# Varying a minibinder against a BlaI/MecI/CopY family regulator

The target is a BlaI/MecI/CopY family transcriptional regulator from Mycobacteriales, or possibly one domain of it.

Target sequence: MNTSLEVSGTDLRYLLTAYLLEHGPATVDELVDALTYHGFRTVGRASKSVSDALRWERARGRVIRFRRGRYRPGSMPRATEHRIFKRVRALHDEVAELSRRGGHGRTQPNFPAA

The binder is a 90-residue minibinder, starting as: MESPRELFRRYLPEMRRDYEELQRRAESGESDLTSEEIQILDRYEDVQEIIEQGGGSPSPPPPGSDPESYLQDRINILRWLIDNIERYLQ

Predicted starting complex, target first:
């Protein structure tokens, strides 16, 4: 079953920032692939949506563009980092719930890496 | 939990004060941000989330290329937030 959760705005931004914090530097294409792998989709064209979300996180200092199309984590207060990971965990839980409903839910793993 | 209208009413006076202070700093030619000024965008992120979910302006603020633009970026973002809130509360 190819059921996915649509994300935008703050949810998309937090997913991207958390991915960079957890996995280190990435390109836009790698971030799009990570979203898809974890059961997310964007509104509209994925690479544009990801790039636009990264501009907001760059304005906040959470993400640094260090080469054309390449991003790494920046810095943020500890409270902000906690808020981001808490929200991201909730989003992954939401994907797992959606997959259970859409794919009969009985056998699909519900694990944090997803 | 607060309604969006209650939250906007609570944050708006504070946002106006922050906006006006950053404008004064920009006019004085100061470029260094205090720790409070760095965190302004985080302070109002809940407001931004509600505006984005409610179909607020899709225009992103100008990207921060240099530390010298960070003050102006924050001014622009606060203006955008305030304009959207005022339109909603109208």
């Amino acid at each position: 079953m190819n059921t996915s959760l649509e994300v935008s705005g703050t949810d998309l931004r937090y997913l991207l920032t958390a991915y960079l914090l957890e996995h280190g530097p990435a390109t836009v294409d790698e971030l799009v692939d990570a979203l898809t792998y974890h059961g997310f989709r964007t509104v509209g064209r994925a690479s544009k949506s990801v790039s636009d979300a990264l501009r907001w996180e760059r304005a906040r200092g959470r993400v640094i563009r260090f080469r054309r199309g390449r991003y790494r984590p920046g810095s943020m207060p500890r409270a902000t980092e906690h808020r981001i990971f808490k929200r991201v965990r909730a989003l992954h839980d939401e994907v797992a719930e959606l997959s259970r409903r859409g794919g009969h839910g009985r056998t699909q793993p519900n694990f944090p890496a997803a | 939990m607060e309604s969006p209208r209650e939250l906007f009413r609570r944050y708006l006076p504070e946002m106006r004060r922050d906006y006006e202070e950053l404008q004064r700093r920009a006019e004085s030619g100061e470029s260094d941000l205090t720790s409070e000024e760095i965190q302004i965008l985080d302070r109002y992120e809940d407001v931004q989330e509600i505006i984005e979910q409610g179909g607020g302006s899709p225009s992103p603020p100008p990207p921060g290329s240099d530390p010298e633009s960070y003050l102006q970026d924050r001014i622009n973002i606060l203006r955008w937030l305030i304009d959207n809130i005022e339109r909603y509360l109208q």

The site is mostly helical. It includes the target's Arg13, Arg55, Arg60, Arg62, Arg83 and Arg87, the aromatic Tyr14 and Trp56, the small Ala59, and the stretch from Gly9 to Asp11. The binder meets it with its second and third helices and the proline-rich loop between them.

All structures and outcomes here are computed predictions, untested by experiment. Each variant is made from the running best and compared with it.

## D42A

In the binder's second helix, Asp42 forms a salt bridge with target Arg62 and a hydrogen bond with target Thr80. What happens when it becomes alanine?

Result: The mutation is predicted to impair binding, and the start remains the running best. No reliable pose emerges. Alanine can make neither polar contact, which probably accounts for the loss.

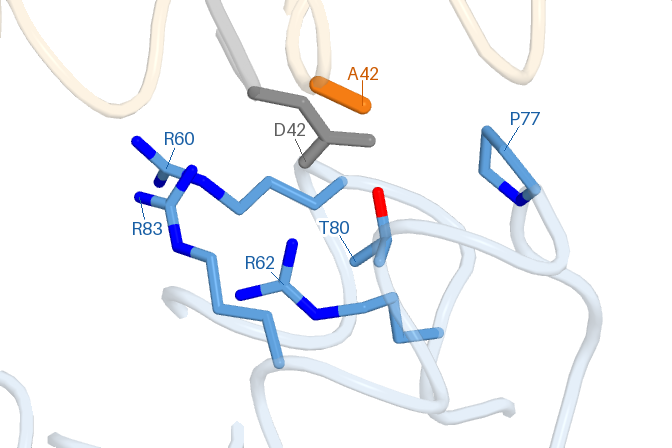
D42A beside target Arg60, Arg62, Thr80 and Arg83, with the old side chain gray, the new one orange and target residues blue. In every panel, a dashed line is a polar contact in that particular model; a bond that most other predictions lack is treated as absent in the text.

## E45Q

Binder Glu45, a turn further along, forms salt bridges with target Arg13, Arg60, Arg62 and Arg83. It also rests against and hydrogen-bonds to target Tyr14, near the like-charged Glu57. How does glutamine compare?

Result: The change is computed to be unfavorable and is dropped. The binder cannot be placed with confidence. Since glutamine is similar in size but neutral, the arginine cluster probably needs the negative charge.

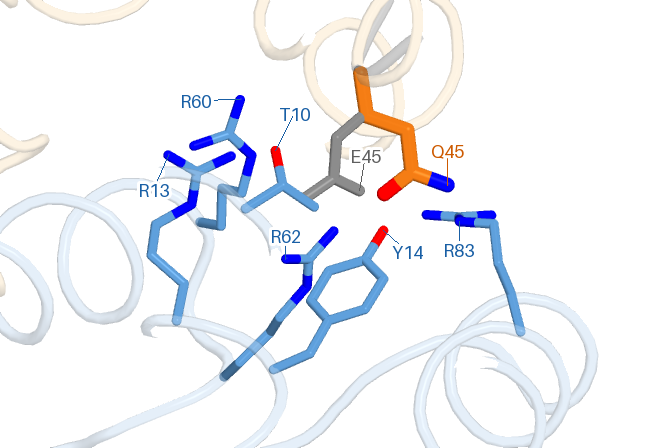
E45Q laid onto the earlier design's pose, among target Arg13, Tyr14, Arg60, Arg62 and Arg83.

## E45R/E52N/P60D

Binder Glu45 faces the arginine cluster, Glu52 pairs with target Arg13, and the loop's Pro60 lies against target Trp56. What follows when they become arginine, asparagine and aspartate?

Result: Together they are predicted to impair binding, and none is kept. The pose is uncertain. A positive charge among arginines is a plausible cause, though this variant cannot separate the mutations.

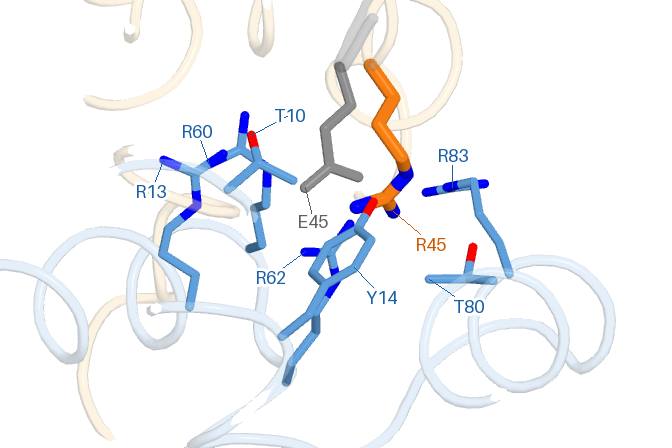
E45R laid onto the earlier design's pose, with target Arg13, Tyr14, Arg60, Arg62 and Arg83.

## Q48I

From the second helix, binder Gln48 touches target Trp56 and hydrogen-bonds to target Arg60. What does isoleucine do here?

Result: Isoleucine is computed to be unfavorable, so Gln48 stays. There is no dependable pose to inspect, but a branched, nonpolar side chain may be a poor neighbor for Arg60.

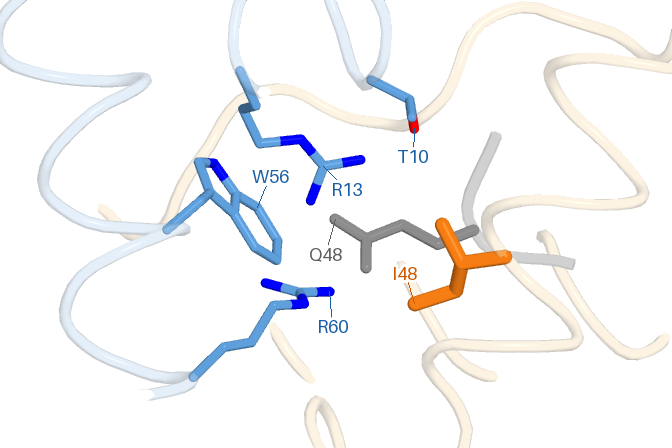
Q48I with target Thr10, Arg13, Trp56 and Arg60.

## E45F

Besides its salt bridges, binder Glu45 contacts target Tyr14. How does an aromatic phenylalanine fare in its place?

Result: It is predicted to impair binding and is set aside. No trustworthy arrangement is found. Any ring packing seems insufficient to replace the charge pairing and hydrogen bond.

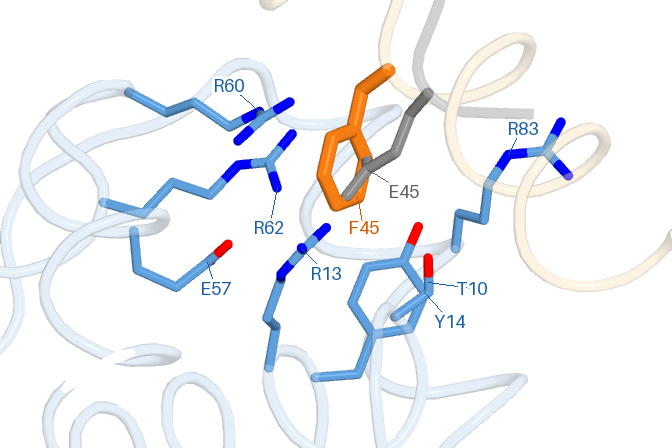
E45F amid target Arg13, Tyr14, Glu57, Arg60, Arg62 and Arg83.

## E49R

Binder Glu49, also in the second helix, rests on target Thr10. What comes of reversing its charge?

Result: E49R is predicted to improve binding and becomes the running best. Arg49 keeps the Thr10 contact and reaches target Arg87, despite their like charges. Binder Glu52 trades its Arg13 salt bridge for contact with target Gly9 and a hydrogen bond to Thr10, while binder Gln48 loses its bond to Arg60. The added packing may outweigh these costs.

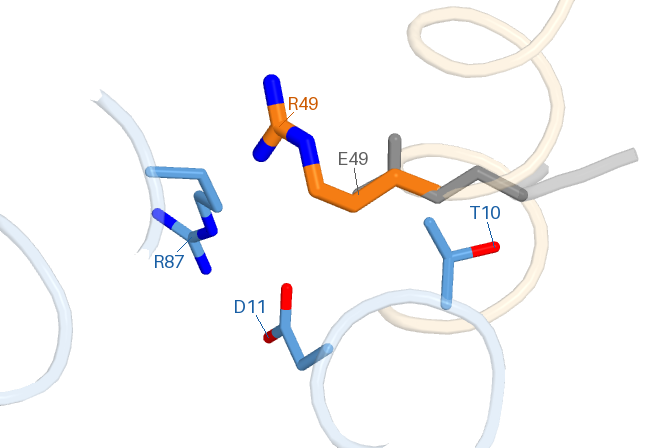
E49R near target Thr10, Asp11 and Arg87.

## P60N

In the binder's loop, Pro60 sits against target Trp56. What is the effect of a more flexible, polar asparagine?

Result: Predicted binding is essentially unchanged, and the running best keeps proline. Asn60 makes no lasting target contact, suggesting that this particular touch on Trp56 contributes little.

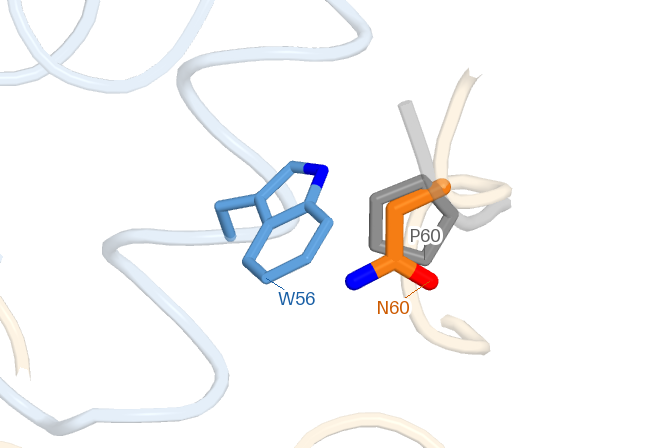
P60N beside target Trp56.

## A26L/S35D/E45Q

Binder Ala26, in the first helix, and Ser35, in the second, have no persistent target contacts, whereas Glu45 engages the arginine cluster and Tyr14. How do leucine, aspartate and glutamine perform at these positions?

Result: The combination is computed to be strongly unfavorable and is discarded. It yields no reliable pose. E45Q is the likeliest cause, being unfavorable alone, though the other mutations may contribute.

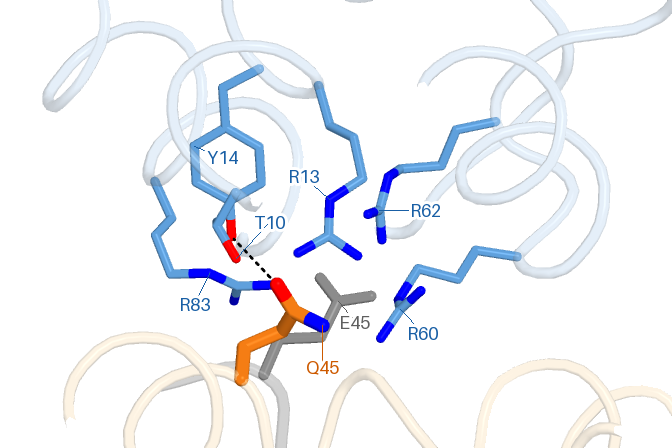
E45Q surrounded by target Arg13, Tyr14, Arg60, Arg62 and Arg83.

## Q53R

At the end of the second helix, binder Gln53 hydrogen-bonds to target Asp11. What happens with arginine there?

Result: Arginine is predicted to impair binding, so glutamine remains. Arg53 holds no stable contact with the target. The hydrogen bond is apparently lost without a salt bridge replacing it: opposite charges pair only when geometry allows.

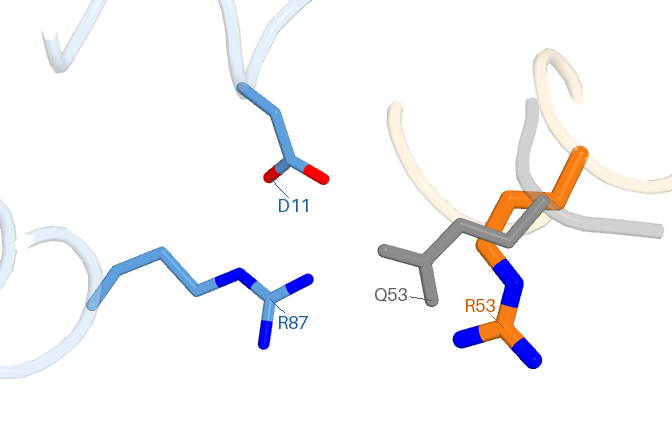
Q53R with target Asp11 and Arg87.

## I38V

Early in the second helix, binder Ile38 only grazes target Ala59. What does shortening it to valine do?

Result: The mutation is computed to be favorable and joins the running best. Val38 just brushes target Arg60, and such marginal contacts do not explain the gain.

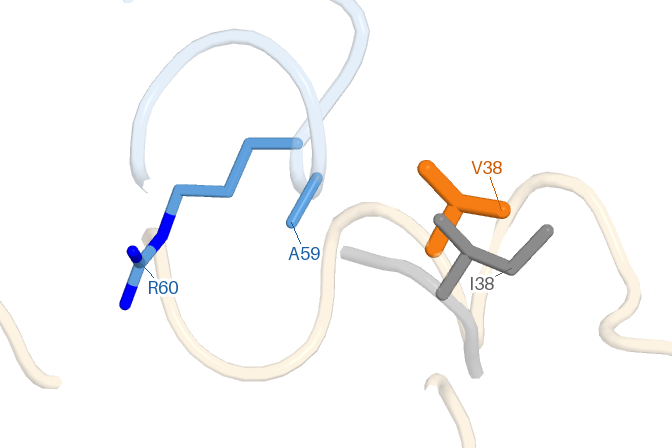
I38V next to target Ala59 and Arg60.

## V38I/R49Y/S59L

Binder Val38 lightly touches target Arg60, Arg49 lies against target Thr10 and Arg87, and the loop's Ser59 skims target Trp56. What if isoleucine returns at 38, alongside tyrosine at 49 and leucine at 59?

Result: This set is predicted to improve binding, and all three are carried forward. Tyr49 keeps the Thr10 contact and hydrogen-bonds to Arg87. Ile38 has no steady partner, and Leu59 grazes target Gly9. Binder Leu41 gains packing against target Trp56 and Ala59, while binder Asp42 gains a salt bridge with Arg60 and loses its bond to Thr80. Binder Gln39 leaves target Pro77. Replacing repulsion at position 49 with a hydrogen bond plausibly helps, but no mutation can be credited alone.

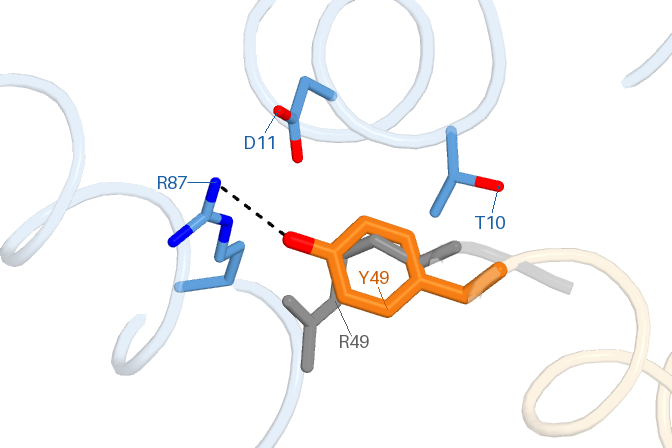
R49Y with target Thr10, Asp11 and Arg87.

## L41M

In the second helix, binder Leu41 now nestles against target Trp56, Ala59 and Arg60. How does methionine, also hydrophobic, compare?

Result: Methionine is predicted to impair binding severely, and leucine is retained. Met41 touches the same residues, so the contacts leave the drop unexplained. Perhaps branched leucine fits more snugly and loses less freedom in the complex.

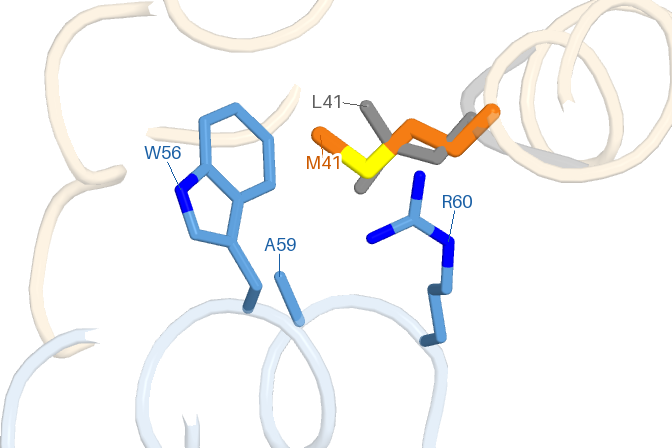
L41M against target Trp56, Ala59 and Arg60.

## D73Q

Binder Asp73, in the third helix, makes only glancing contact with target Trp56. What follows from a longer, neutral glutamine?

Result: The change is computed to be highly unfavorable and is not kept. Binder Gln73 and Pro62 both settle against Trp56, but binder Asp42 loses its salt bridge with Arg60. That loss, or reduced negative charge facing a positive site, may outweigh the new packing.

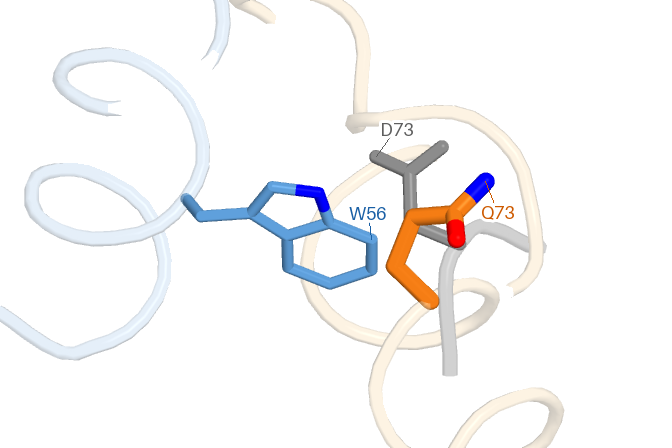
D73Q beside target Trp56.

## Q48Y

In the running best, binder Gln48 again hydrogen-bonds to target Arg60. What does tyrosine do in its place?

Result: Q48Y is predicted to impair binding greatly, leaving the running best as it is. Tyr48 merely brushes target Thr10, Arg13 and Arg60, and the binder shifts. Its Asp42 gains contacts with target Pro77 and Thr80, but its Leu41 comes away from Trp56, Ala59 and Arg60. Like isoleucine, tyrosine seems a poor substitute for a slender polar side chain here.

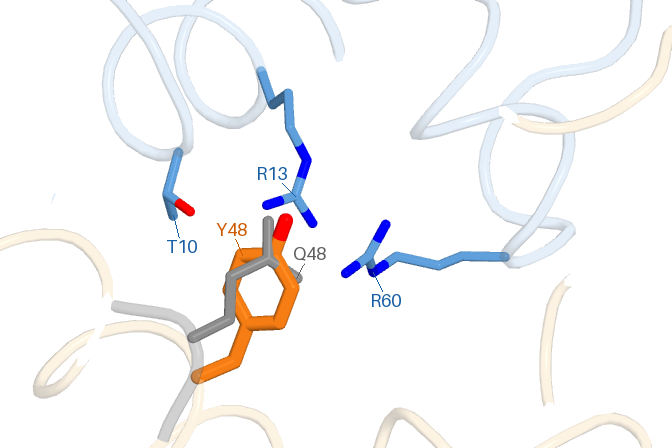
Q48Y near target Thr10, Arg13 and Arg60.

## E45R

Binder Glu45 still pairs with target Arg13, Arg60, Arg62 and Arg83 and bonds to Tyr14. What does arginine do here as the only mutation?

Result: The reversal is computed to be very unfavorable, and glutamate stays. Arg45 lies against the like-charged Arg83, with the salt bridges and Tyr14 bond gone. Binder Tyr49 gains a hydrogen bond to target Asp11, apparently too little to compensate. Every replacement tried at 45 points to a need for negative charge.

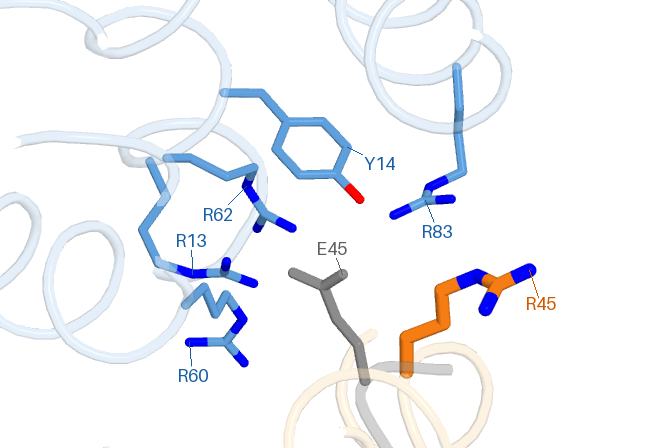
E45R among target Arg13, Tyr14, Arg60, Arg62 and Arg83.

## L59Y

Leu59, in the binder's loop, only just reaches target Gly9. How does the design respond to tyrosine?

Result: Tyrosine is predicted to impair binding sharply and is not adopted. Tyr59 rests on target Trp56 and the pose moves. Binder Leu41 loses Trp56 and Ala59, and binder Tyr70 also loses Ala59. The new ring probably reaches Trp56 at the expense of better packing.

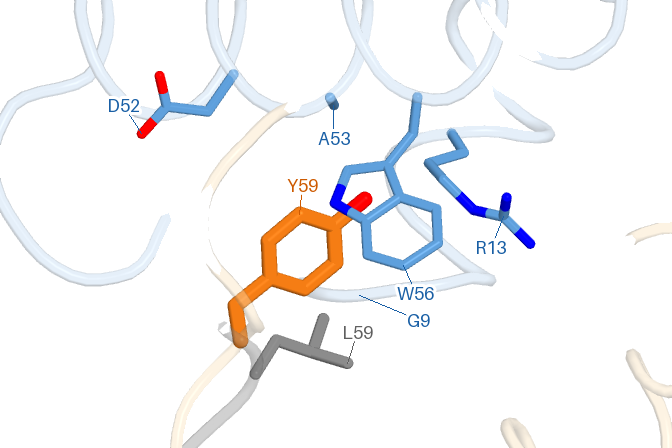
L59Y with target Gly9, Arg13, Asp52, Ala53 and Trp56.

## The overall best design

The best design is the one produced by V38I/R49Y/S59L. It differs from the start by E49Y/S59L, has a confidently modelled interface, and is predicted to bind far better.

Final sequence: MESPRELFRRYLPEMRRDYEELQRRAESGESDLTSEEIQILDRYEDVQYIIEQGGGSPLPPPPGSDPESYLQDRINILRWLIDNIERYLQ

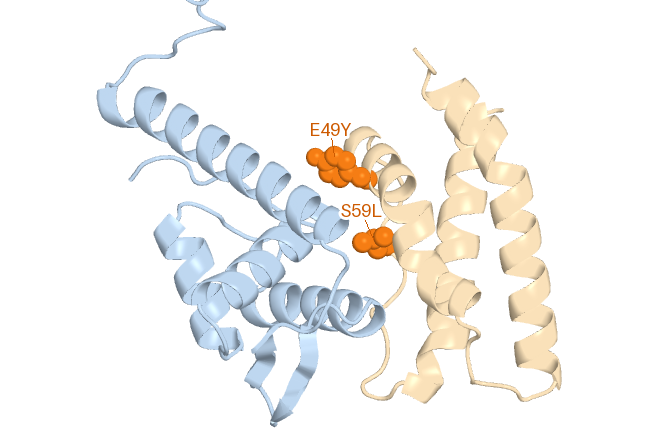
The whole final complex, with the target pale blue, the binder pale orange and the side chains that differ from the start as orange spheres.

## What this target wants from a binder

The predictions favor acidic side chains facing the target's arginine cluster: binder Glu45 among Arg13, Arg60, Arg62 and Arg83, and binder Asp42 beside Arg60 and Arg62. They also favor leucine at 41 against target Trp56, Ala59 and Arg60, and glutamines at 48 and 53, where they can hydrogen-bond to the target.

At binder position 49, they favor a side chain that spans target Thr10 and Arg87. The best design uses tyrosine, although it is never tested alone. Binder Glu52 holds target Gly9 and Thr10, while the loop prolines and the third helix's Tyr70, Arg74 and Ile77 cover the patch around Trp56 and Ala59. Among these, Pro60 appears replaceable.

The predictions argue against removing the charge at 42 or 45, and against methionine at 41, isoleucine or tyrosine at 48, and arginine at 53. Extra contact with Trp56 also calls for caution: both glutamine at 73 and tyrosine at 59 add it, yet both cost existing interactions and are predicted to impair binding greatly.